# Mutating a minibinder against NADH-quinone oxidoreductase subunit D

The target was NADH-quinone oxidoreductase subunit D from Deinococci.

Target sequence: MSTMSLEPVPGRSDEMIVNMGPQHPATHGVLRVVLGLEGERITRAVPHIGYLHRNHEKIEEARSYPQVIAYTDRMDYVSGTQNELPFVLAVEDMLGIEVPDRAKKIRTMFFELYRLASHLVWMGTAMLDLGAISPFLYTFWDREIILGIVEKTAGARMLPNYYTFGGVRRDVHPDFFKDVADFLDHMERRMVDYEHLVLESPVVHARTIGVGVLSKERAIARGVSGPVLRASGVAYDVRKAFPYDAYPDVEFEIPTSPDGDTYARFWVRFQEMYQSIRILRQLVELTPKTGPYKGKAPARIKPPAGERYRAVENSRGELGVLVVSDGTDKPYRVKHRGAAFSNLQIVPDLFVGAKFSDAIAILASLDPVFGEIDR

Starting binder sequence: SADESEGFYSYRDMLEVALEYMENHPVSEEDKEVFAEIFTEEPMRRFGLSPEDYERFLEALSR

This is the structural model for those sequences.
Amino acid sequence: MSTMSLEPVPGRSDEMIVNMGPQHPATHGVLRVVLGLEGERITRAVPHIGYLHRNHEKIEEARSYPQVIAYTDRMDYVSGTQNELPFVLAVEDMLGIEVPDRAKKIRTMFFELYRLASHLVWMGTAMLDLGAISPFLYTFWDREIILGIVEKTAGARMLPNYYTFGGVRRDVHPDFFKDVADFLDHMERRMVDYEHLVLESPVVHARTIGVGVLSKERAIARGVSGPVLRASGVAYDVRKAFPYDAYPDVEFEIPTSPDGDTYARFWVRFQEMYQSIRILRQLVELTPKTGPYKGKAPARIKPPAGERYRAVENSRGELGVLVVSDGTDKPYRVKHRGAAFSNLQIVPDLFVGAKFSDAIAILASLDPVFGEIDR
Amino acid sequence: SADESEGFYSYRDMLEVALEYMENHPVSEEDKEVFAEIFTEEPMRRFGLSPEDYERFLEALSR
């Protein structure tokens, strides 16, 4: 019972393939890693993923600016509106659109709800890959609460199409703030259970401590971002370095670990869940219950000729977009920087020299998710 | 579409994982309590699962 499958290579007793694919209820998408083996040690690791980026960008370049927003949701399906925001911010910059303070707070609340949802999926599937069914069930149940909250407002659980230029498409449901507060009460209690089941688990310790070590220097050299980078001791987070929306208005910390091992990557993501709860608690209090949810924006979106890059801290790391306008109502160029895809460069660094028995834990610790966008 | 079940984990997906687990592994009493907490008639009906799905679950749990 694993979100992954192992496959021998015909005629090659020294090779094995680790598959993380759509036939499993895993969050990892279609990823294959070809491992070269010598005894019980990995000597070579080559990641292969399905091609997604060119078709995605070509489709977006044939769409009006508002239409692109809806399409972005498919890039990291467990992160919902986080996918929408880099593009929205870039176009807002190009047009000089001001976003009401309340709308910034609403967008930030959705952003952190989806971070929790994404980390719950990661925790559940990582623990299932290590042989523990109960954490998987609890994390997906808790995620269902989040998805119910967002569905009441956005009309969809996972492809919300909720952010728009100048704010959000519609005001939050009347129950939204109460539902979030009740969920936070629940999550604070649940986090105690997750500490015991995950962070304090002897099985987790045995499978993850000292495993898949990524040094600070290699993490920087490979250009990784997100929890993977922070677990190697680098306190880089877009929410602090280049704050957007309501992040300047809330107090939170950036968890880091110097250890750089698989346990550190688990630990950092776990601590980020506490910080998301902390951020949401503040926003429930700070966000007016009524007020503007969208600022003035042109009826027709036609950014002036030029370009703009914006990035956000997606659950997996830096998610960015370069938008190039030719002055028409369709983008001339849309170029995405996907967090999970960019982090794949460290796969050889993590796997080579490691025991084959550790491959599943190492790969789970990268939290890779790849959308399918060429349908 | 992007809503296809292999890309998104639903309550139905949780049930199928639990059923496969119970078919292939001994289940501790602690895990059985968790299964019984999560998979009850009300959520199953709400999320469109059939009475037959619930009976499959109960049979698997009784082992």

Every statement about binding here rests on a prediction, with structures and outcomes alike computed rather than measured.

## Step 1: M14F + Y21N

In the binder's first helix, M14 lay against target L137, F140 and W141, and Y21 against target M1 and I133. After M14F + Y21N, the interface was predicted to be less stable, so the starting design remained the baseline. The variant could not be placed reliably on the target. A rigid ring may have fitted poorly at position 14, or asparagine may have covered too little of target I133, but the two effects were not separated.

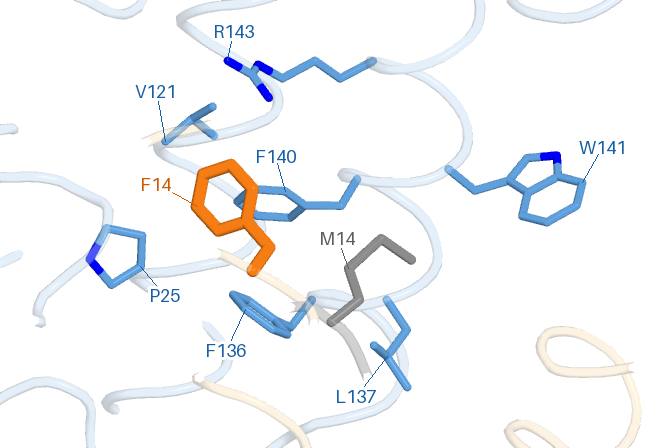
M14F, with the old side chain in gray, the new one in orange, and target P25, V121, F136, L137, F140, W141 and R143 in blue. In every panel, a dashed line is a polar contact in that particular model; the description keeps to bonds found in a majority of the models.

## Step 2: F35N + R46Y

Binder F35, in the second helix, rested on target I133 and L137, while binder R46, in the third, only grazed target W141. With F35N + R46Y, the binder ended up with worse predicted binding, and the pair was dropped. No trustworthy bound structure emerged. Putting a polar amide against two aliphatic side chains seemed the likelier cost, although R46Y may have contributed.

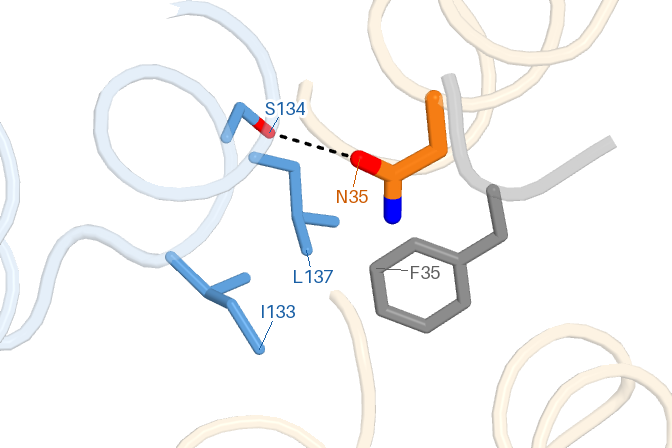
F35N beside target I133, S134 and L137.

## Step 3: M14E

This step changed only binder M14, the first-helix residue touching target L137, F140 and W141. The verdict on M14E was a predicted loss, and methionine stayed. The modelled complex was too uncertain to show new contacts. Glutamate would probably have had to bury its charge among hydrophobic side chains, giving up water with no compensating partner.

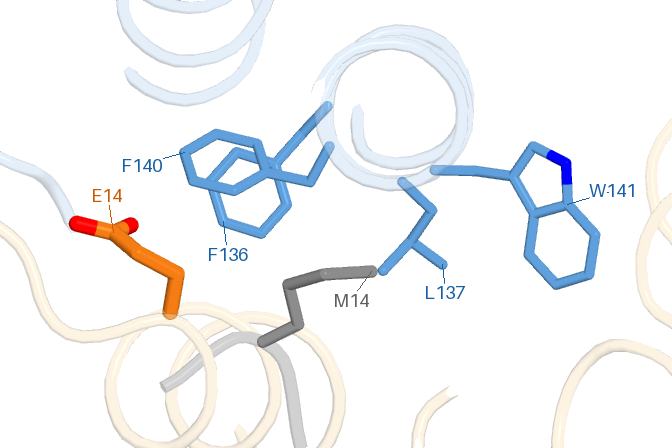
M14E with target F136, L137, F140 and W141.

## Step 4: S10V

Binder S10, in the loop just before the first helix, made marginal contact with target E144. The computed interface was less stable after S10V, which was discarded. No dependable placement was found, and so slight a contact did not explain the result. Serine often caps the start of a helix through its hydroxyl, so valine may have disturbed the binder's own structure.

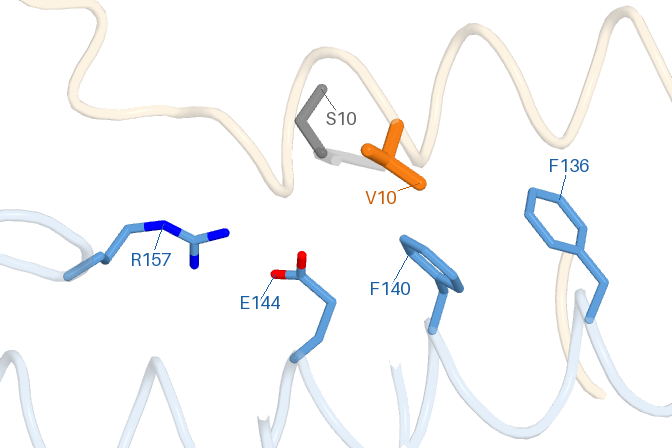
S10V near target F136, F140, E144 and R157.

## Step 5: G7I + F35Y

G7, in the binder's N-terminal loop, had no consistent target partner, and binder F35 touched target I133 and L137. With G7I + F35Y, the design was expected to bind about as well as before, and neither mutation was kept.

Binder I7 reached target M158, and Y35 retained both of the phenylalanine's partners. Binder F8 gained target P22, while binder Y9 lost target P25. Keeping an aromatic ring at position 35 probably preserved the packing there.

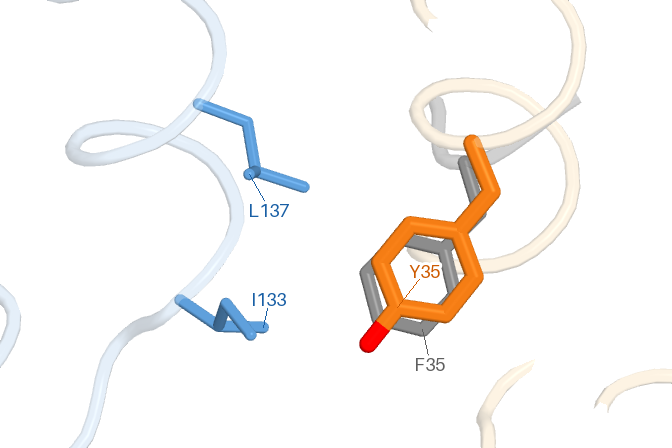
F35Y with target I133 and L137.

## Step 6: S5P

Binder S5, also in the N-terminal loop, made no lasting contact with the target. S5P was judged a large predicted gain and became the baseline.

The proline sat against target M158 and L159, and its neighbours gained contacts too. Binder E4 formed a salt bridge with target R157, binder G7 made a backbone-to-backbone hydrogen bond with target H24, and binder Y9 met target Q23. Proline offers a nonpolar ring and restricts the backbone, so it may have both covered a hydrophobic spot and held the loop in a suitable shape.

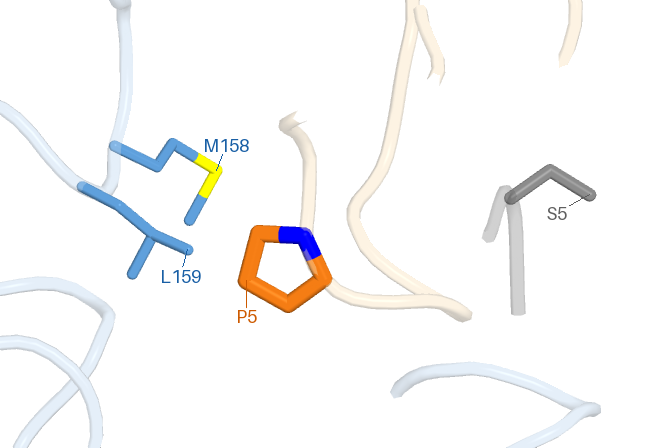
S5P with target M158 and L159, the old binder superimposed on the new pose.

## Step 7: D31T

D31, in the binder's second helix, touched target I133 and hydrogen-bonded to target S134. After D31T, the interface was predicted to be far less stable, so the S5P baseline stood. The variant had no reliable binding geometry. Threonine can also form hydrogen bonds, but its shorter reach may have broken this one, and its branched side chain tends to suit helices poorly.

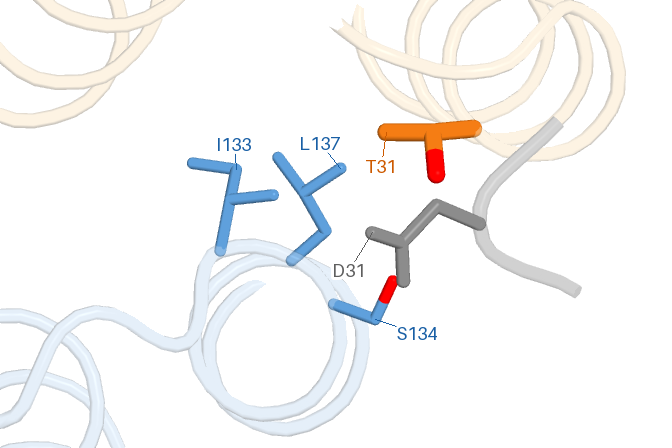
D31T beside target I133, S134 and L137.

## Step 8: E6Y + F8I

In the binder's N-terminal loop, E6 had no regular partner, while F8 lay against target Y77, V78 and M158. E6Y + F8I left the binder with much worse predicted binding and was not carried forward.

Binder Y6 reached target Y77, M158 and L159, but I8 held no steady contact. Binder P5 lost target M158, and the hydrogen bond from binder G7 to target H24 disappeared. Removing the ring at position 8 may have unseated the loop, though this step alone could not assign the blame.

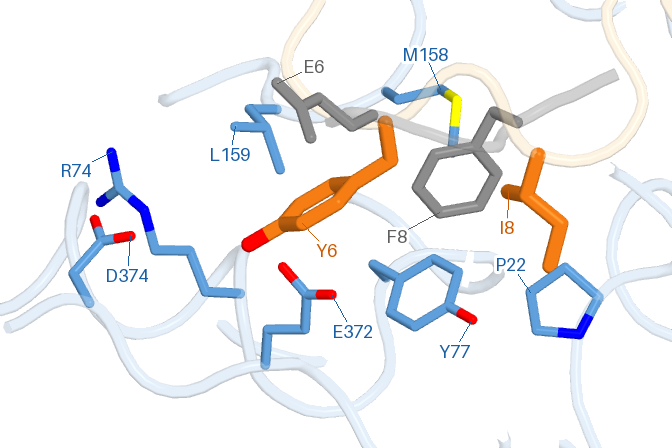
E6Y + F8I with target P22, R74, Y77, M158, L159, E372 and D374.

## Step 9: D3Y

Binder D3, near the start of the same loop, only brushed target L159. The computed verdict on D3Y was neutral, and the baseline did not change.

The tyrosine found no consistent partner. Binder E4, P5 and G7 lost their respective contacts with target R157, M158 and H24. Since this carried no evident cost, those particular contacts were probably not essential to the benefit of S5P.

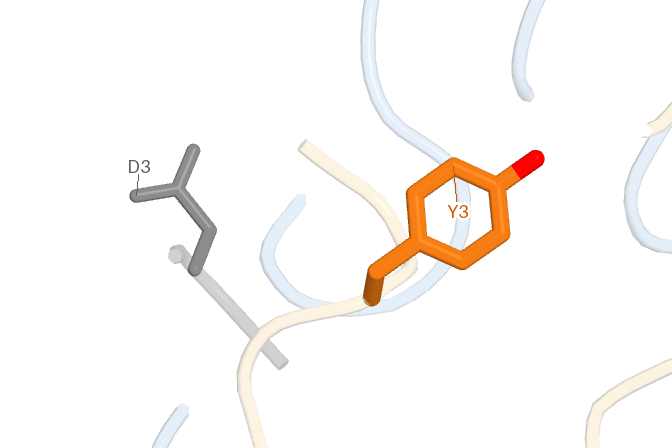
D3Y, with the old binder overlaid on the new pose and no target residue close enough to draw.

## Step 10: I38M

I38, in the binder's second helix, sat against target Y138 and W141. The modelled interface was far less stable after I38M, and isoleucine was retained. The variant's position on the target was uncertain. Both residues are hydrophobic, so the result suggested a need for shape: compact, branched isoleucine may fit these rings better than a longer, more flexible chain.

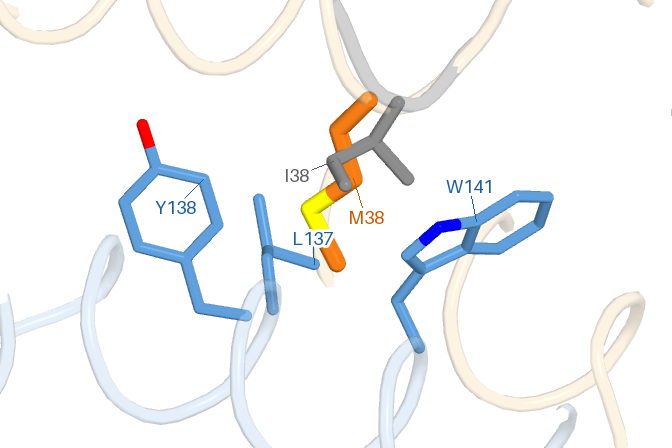
I38M with target L137, Y138 and W141, the variant overlaid on the earlier design's pose.

## Step 11: G7M + V17F

The backbone of binder G7 hydrogen-bonded to that of target H24, and V17, in the binder's first helix, touched target F136. With G7M + V17F, the design was predicted to bind far worse, and both were dropped. There was no dependable complex to inspect. Phenylalanine may have crowded target F136, or methionine may have disfavoured the loop's shape, although a large residue at position 7 had been tolerated in step 5, before P5 was present.

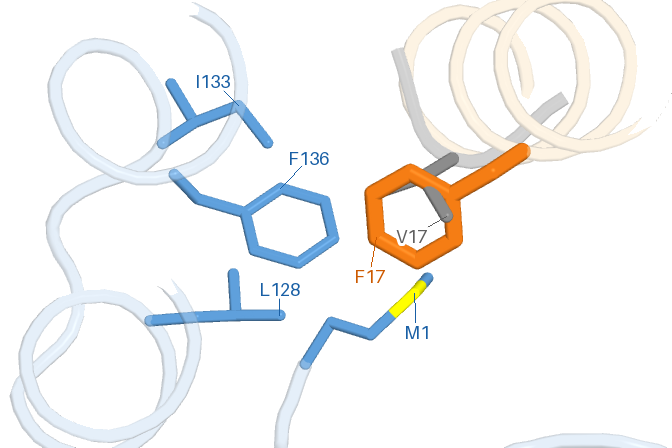
V17F with target M1, L128, I133 and F136.

## Step 12: G7A + E37M

Binder G7 had its backbone bond to target H24, while E37, in the binder's second helix, hydrogen-bonded to target Y138 and formed a salt bridge with target R190. G7A + E37M came out as a large predicted loss and was set aside. The binder could not be positioned with confidence. Methionine cannot reproduce the glutamate's polar interactions, which offered a plausible cause, but an effect of alanine on the proline-containing loop could not be excluded.

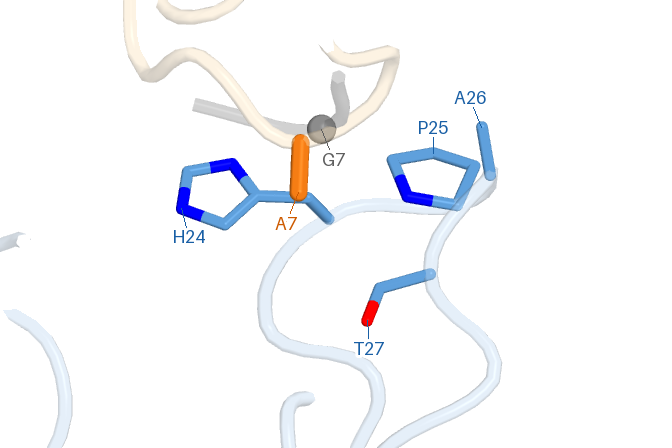
G7A with target H24, P25, A26 and T27, the variant superimposed on the earlier design's pose.

## Step 13: D3Y + Y21W

Binder D3, in the loop, lightly touched target L159, and binder Y21, in the first helix, rested on target I133. After D3Y + Y21W, the interface was predicted to be more stable, and both mutations joined S5P in the baseline.

Binder W21 covered target L128, G131 and I133, and binder Y3 now lay against target L52 and Y77. Binder E4 moved its salt bridge from target R157 to R74, while binder E6 gained packing and a hydrogen bond to the backbone at target M158. Binder P5 lost target M158, and binder G7 lost its bond to target H24.

Because D3Y alone had been neutral, the gain probably depended on tryptophan, whose larger ring system spanned more nonpolar surface. Y21W was not tested alone, however, and the new Y3 contacts left room for a joint effect.

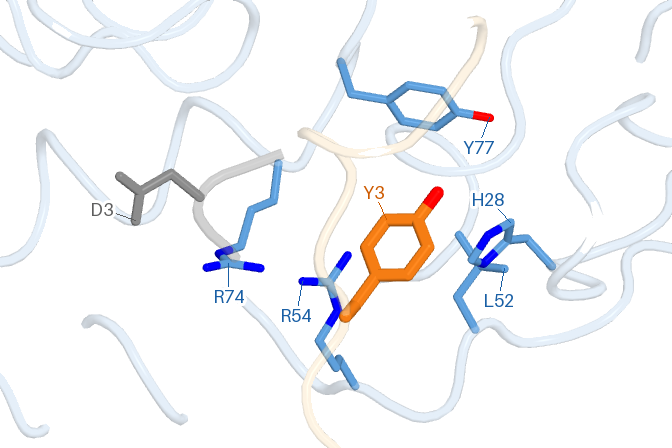
D3Y with target H28, L52, R54, R74 and Y77, the old binder overlaid on the new pose.

## Step 14: F8I

In this baseline, binder loop residue F8 leaned on target Y77. With F8I, the binder ended up with worse expected binding, so phenylalanine stayed. The isoleucine touched target P22 and T27 instead, which apparently did not make up for the aromatic contact. This supported the idea that F8I had contributed to the loss in step 8.

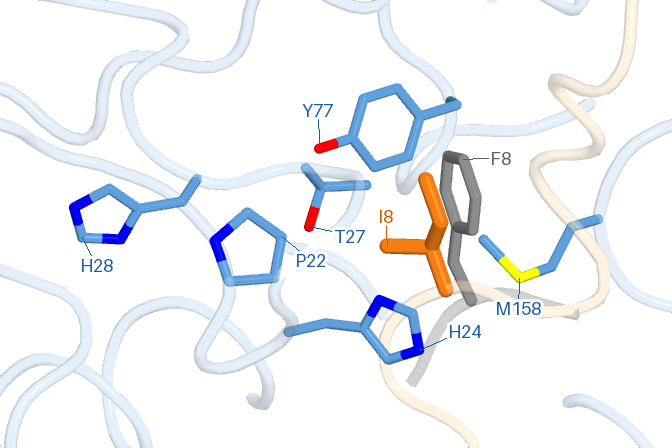
F8I with target P22, H24, T27, H28, Y77 and M158.

## Step 15: E6Y

Binder loop residue E6 lay against target M158 and L159 and hydrogen-bonded to their backbone. The predicted verdict on E6Y was neutral, and it was not adopted.

The binder shifted, with Y6 meeting target T3, G21, P22 and T125. Binder G7 gained a backbone hydrogen bond to target R143, and binder Y9 and A18 reached target F136 and L137, respectively. Binder E4, P5 and Y9 lost their respective contacts with target R74, L159 and Y77. These gains and losses may have roughly cancelled.

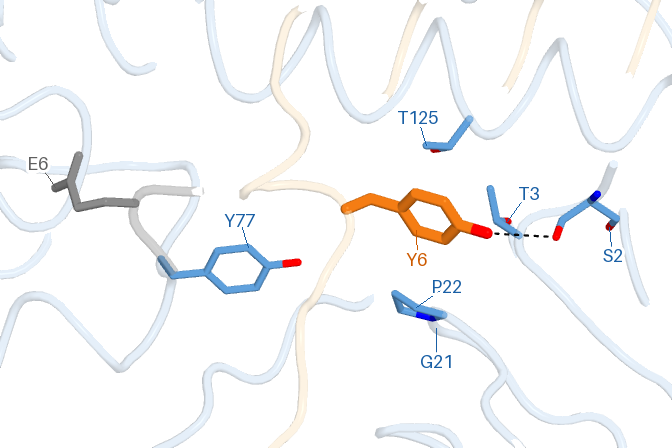
E6Y with target S2, T3, G21, P22, Y77 and T125, the old binder superimposed on the new pose.

## The final design and what the target wanted

The best design carried D3Y + S5P + Y21W. It had a confidently modelled interface and was predicted to bind far better than the start.

Final binder sequence: SAYEPEGFYSYRDMLEVALEWMENHPVSEEDKEVFAEIFTEEPMRRFGLSPEDYERFLEALSR

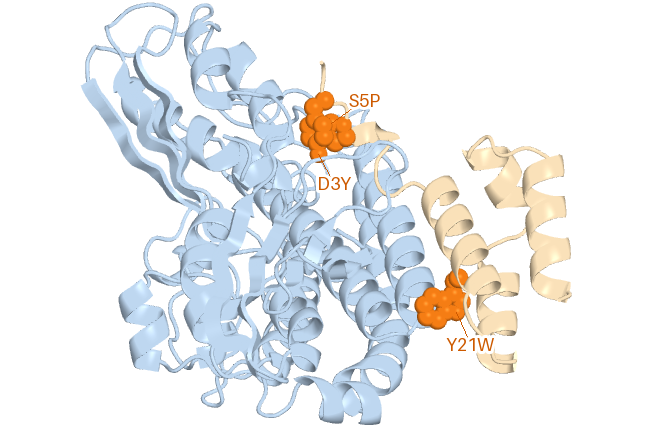
The whole final complex, with the target in pale blue, the binder in pale orange and the side chains that differ from the start as orange spheres.

The predictions favored closely fitted hydrophobic side chains over the target's helical surface from L128 to W141. On the binder, that meant methionine at 14, tryptophan at 21 and isoleucine at 38. Small V17 and an aromatic ring at 35 also appeared suitable, though both were tested only in paired mutations. Binder D31 and, less certainly, E37 supplied useful carboxylates for target S134 and Y138.

In the binder's N-terminal loop, which lay around target Y77, M158 and L159, the predictions favored proline at 5, phenylalanine at 8 and serine at 10. Positions 3 and 6 were more permissive, each accepting tyrosine. The clearest things to avoid were a negative charge at 14, threonine at 31, methionine at 38, and branched aliphatic replacements at 8 and 10.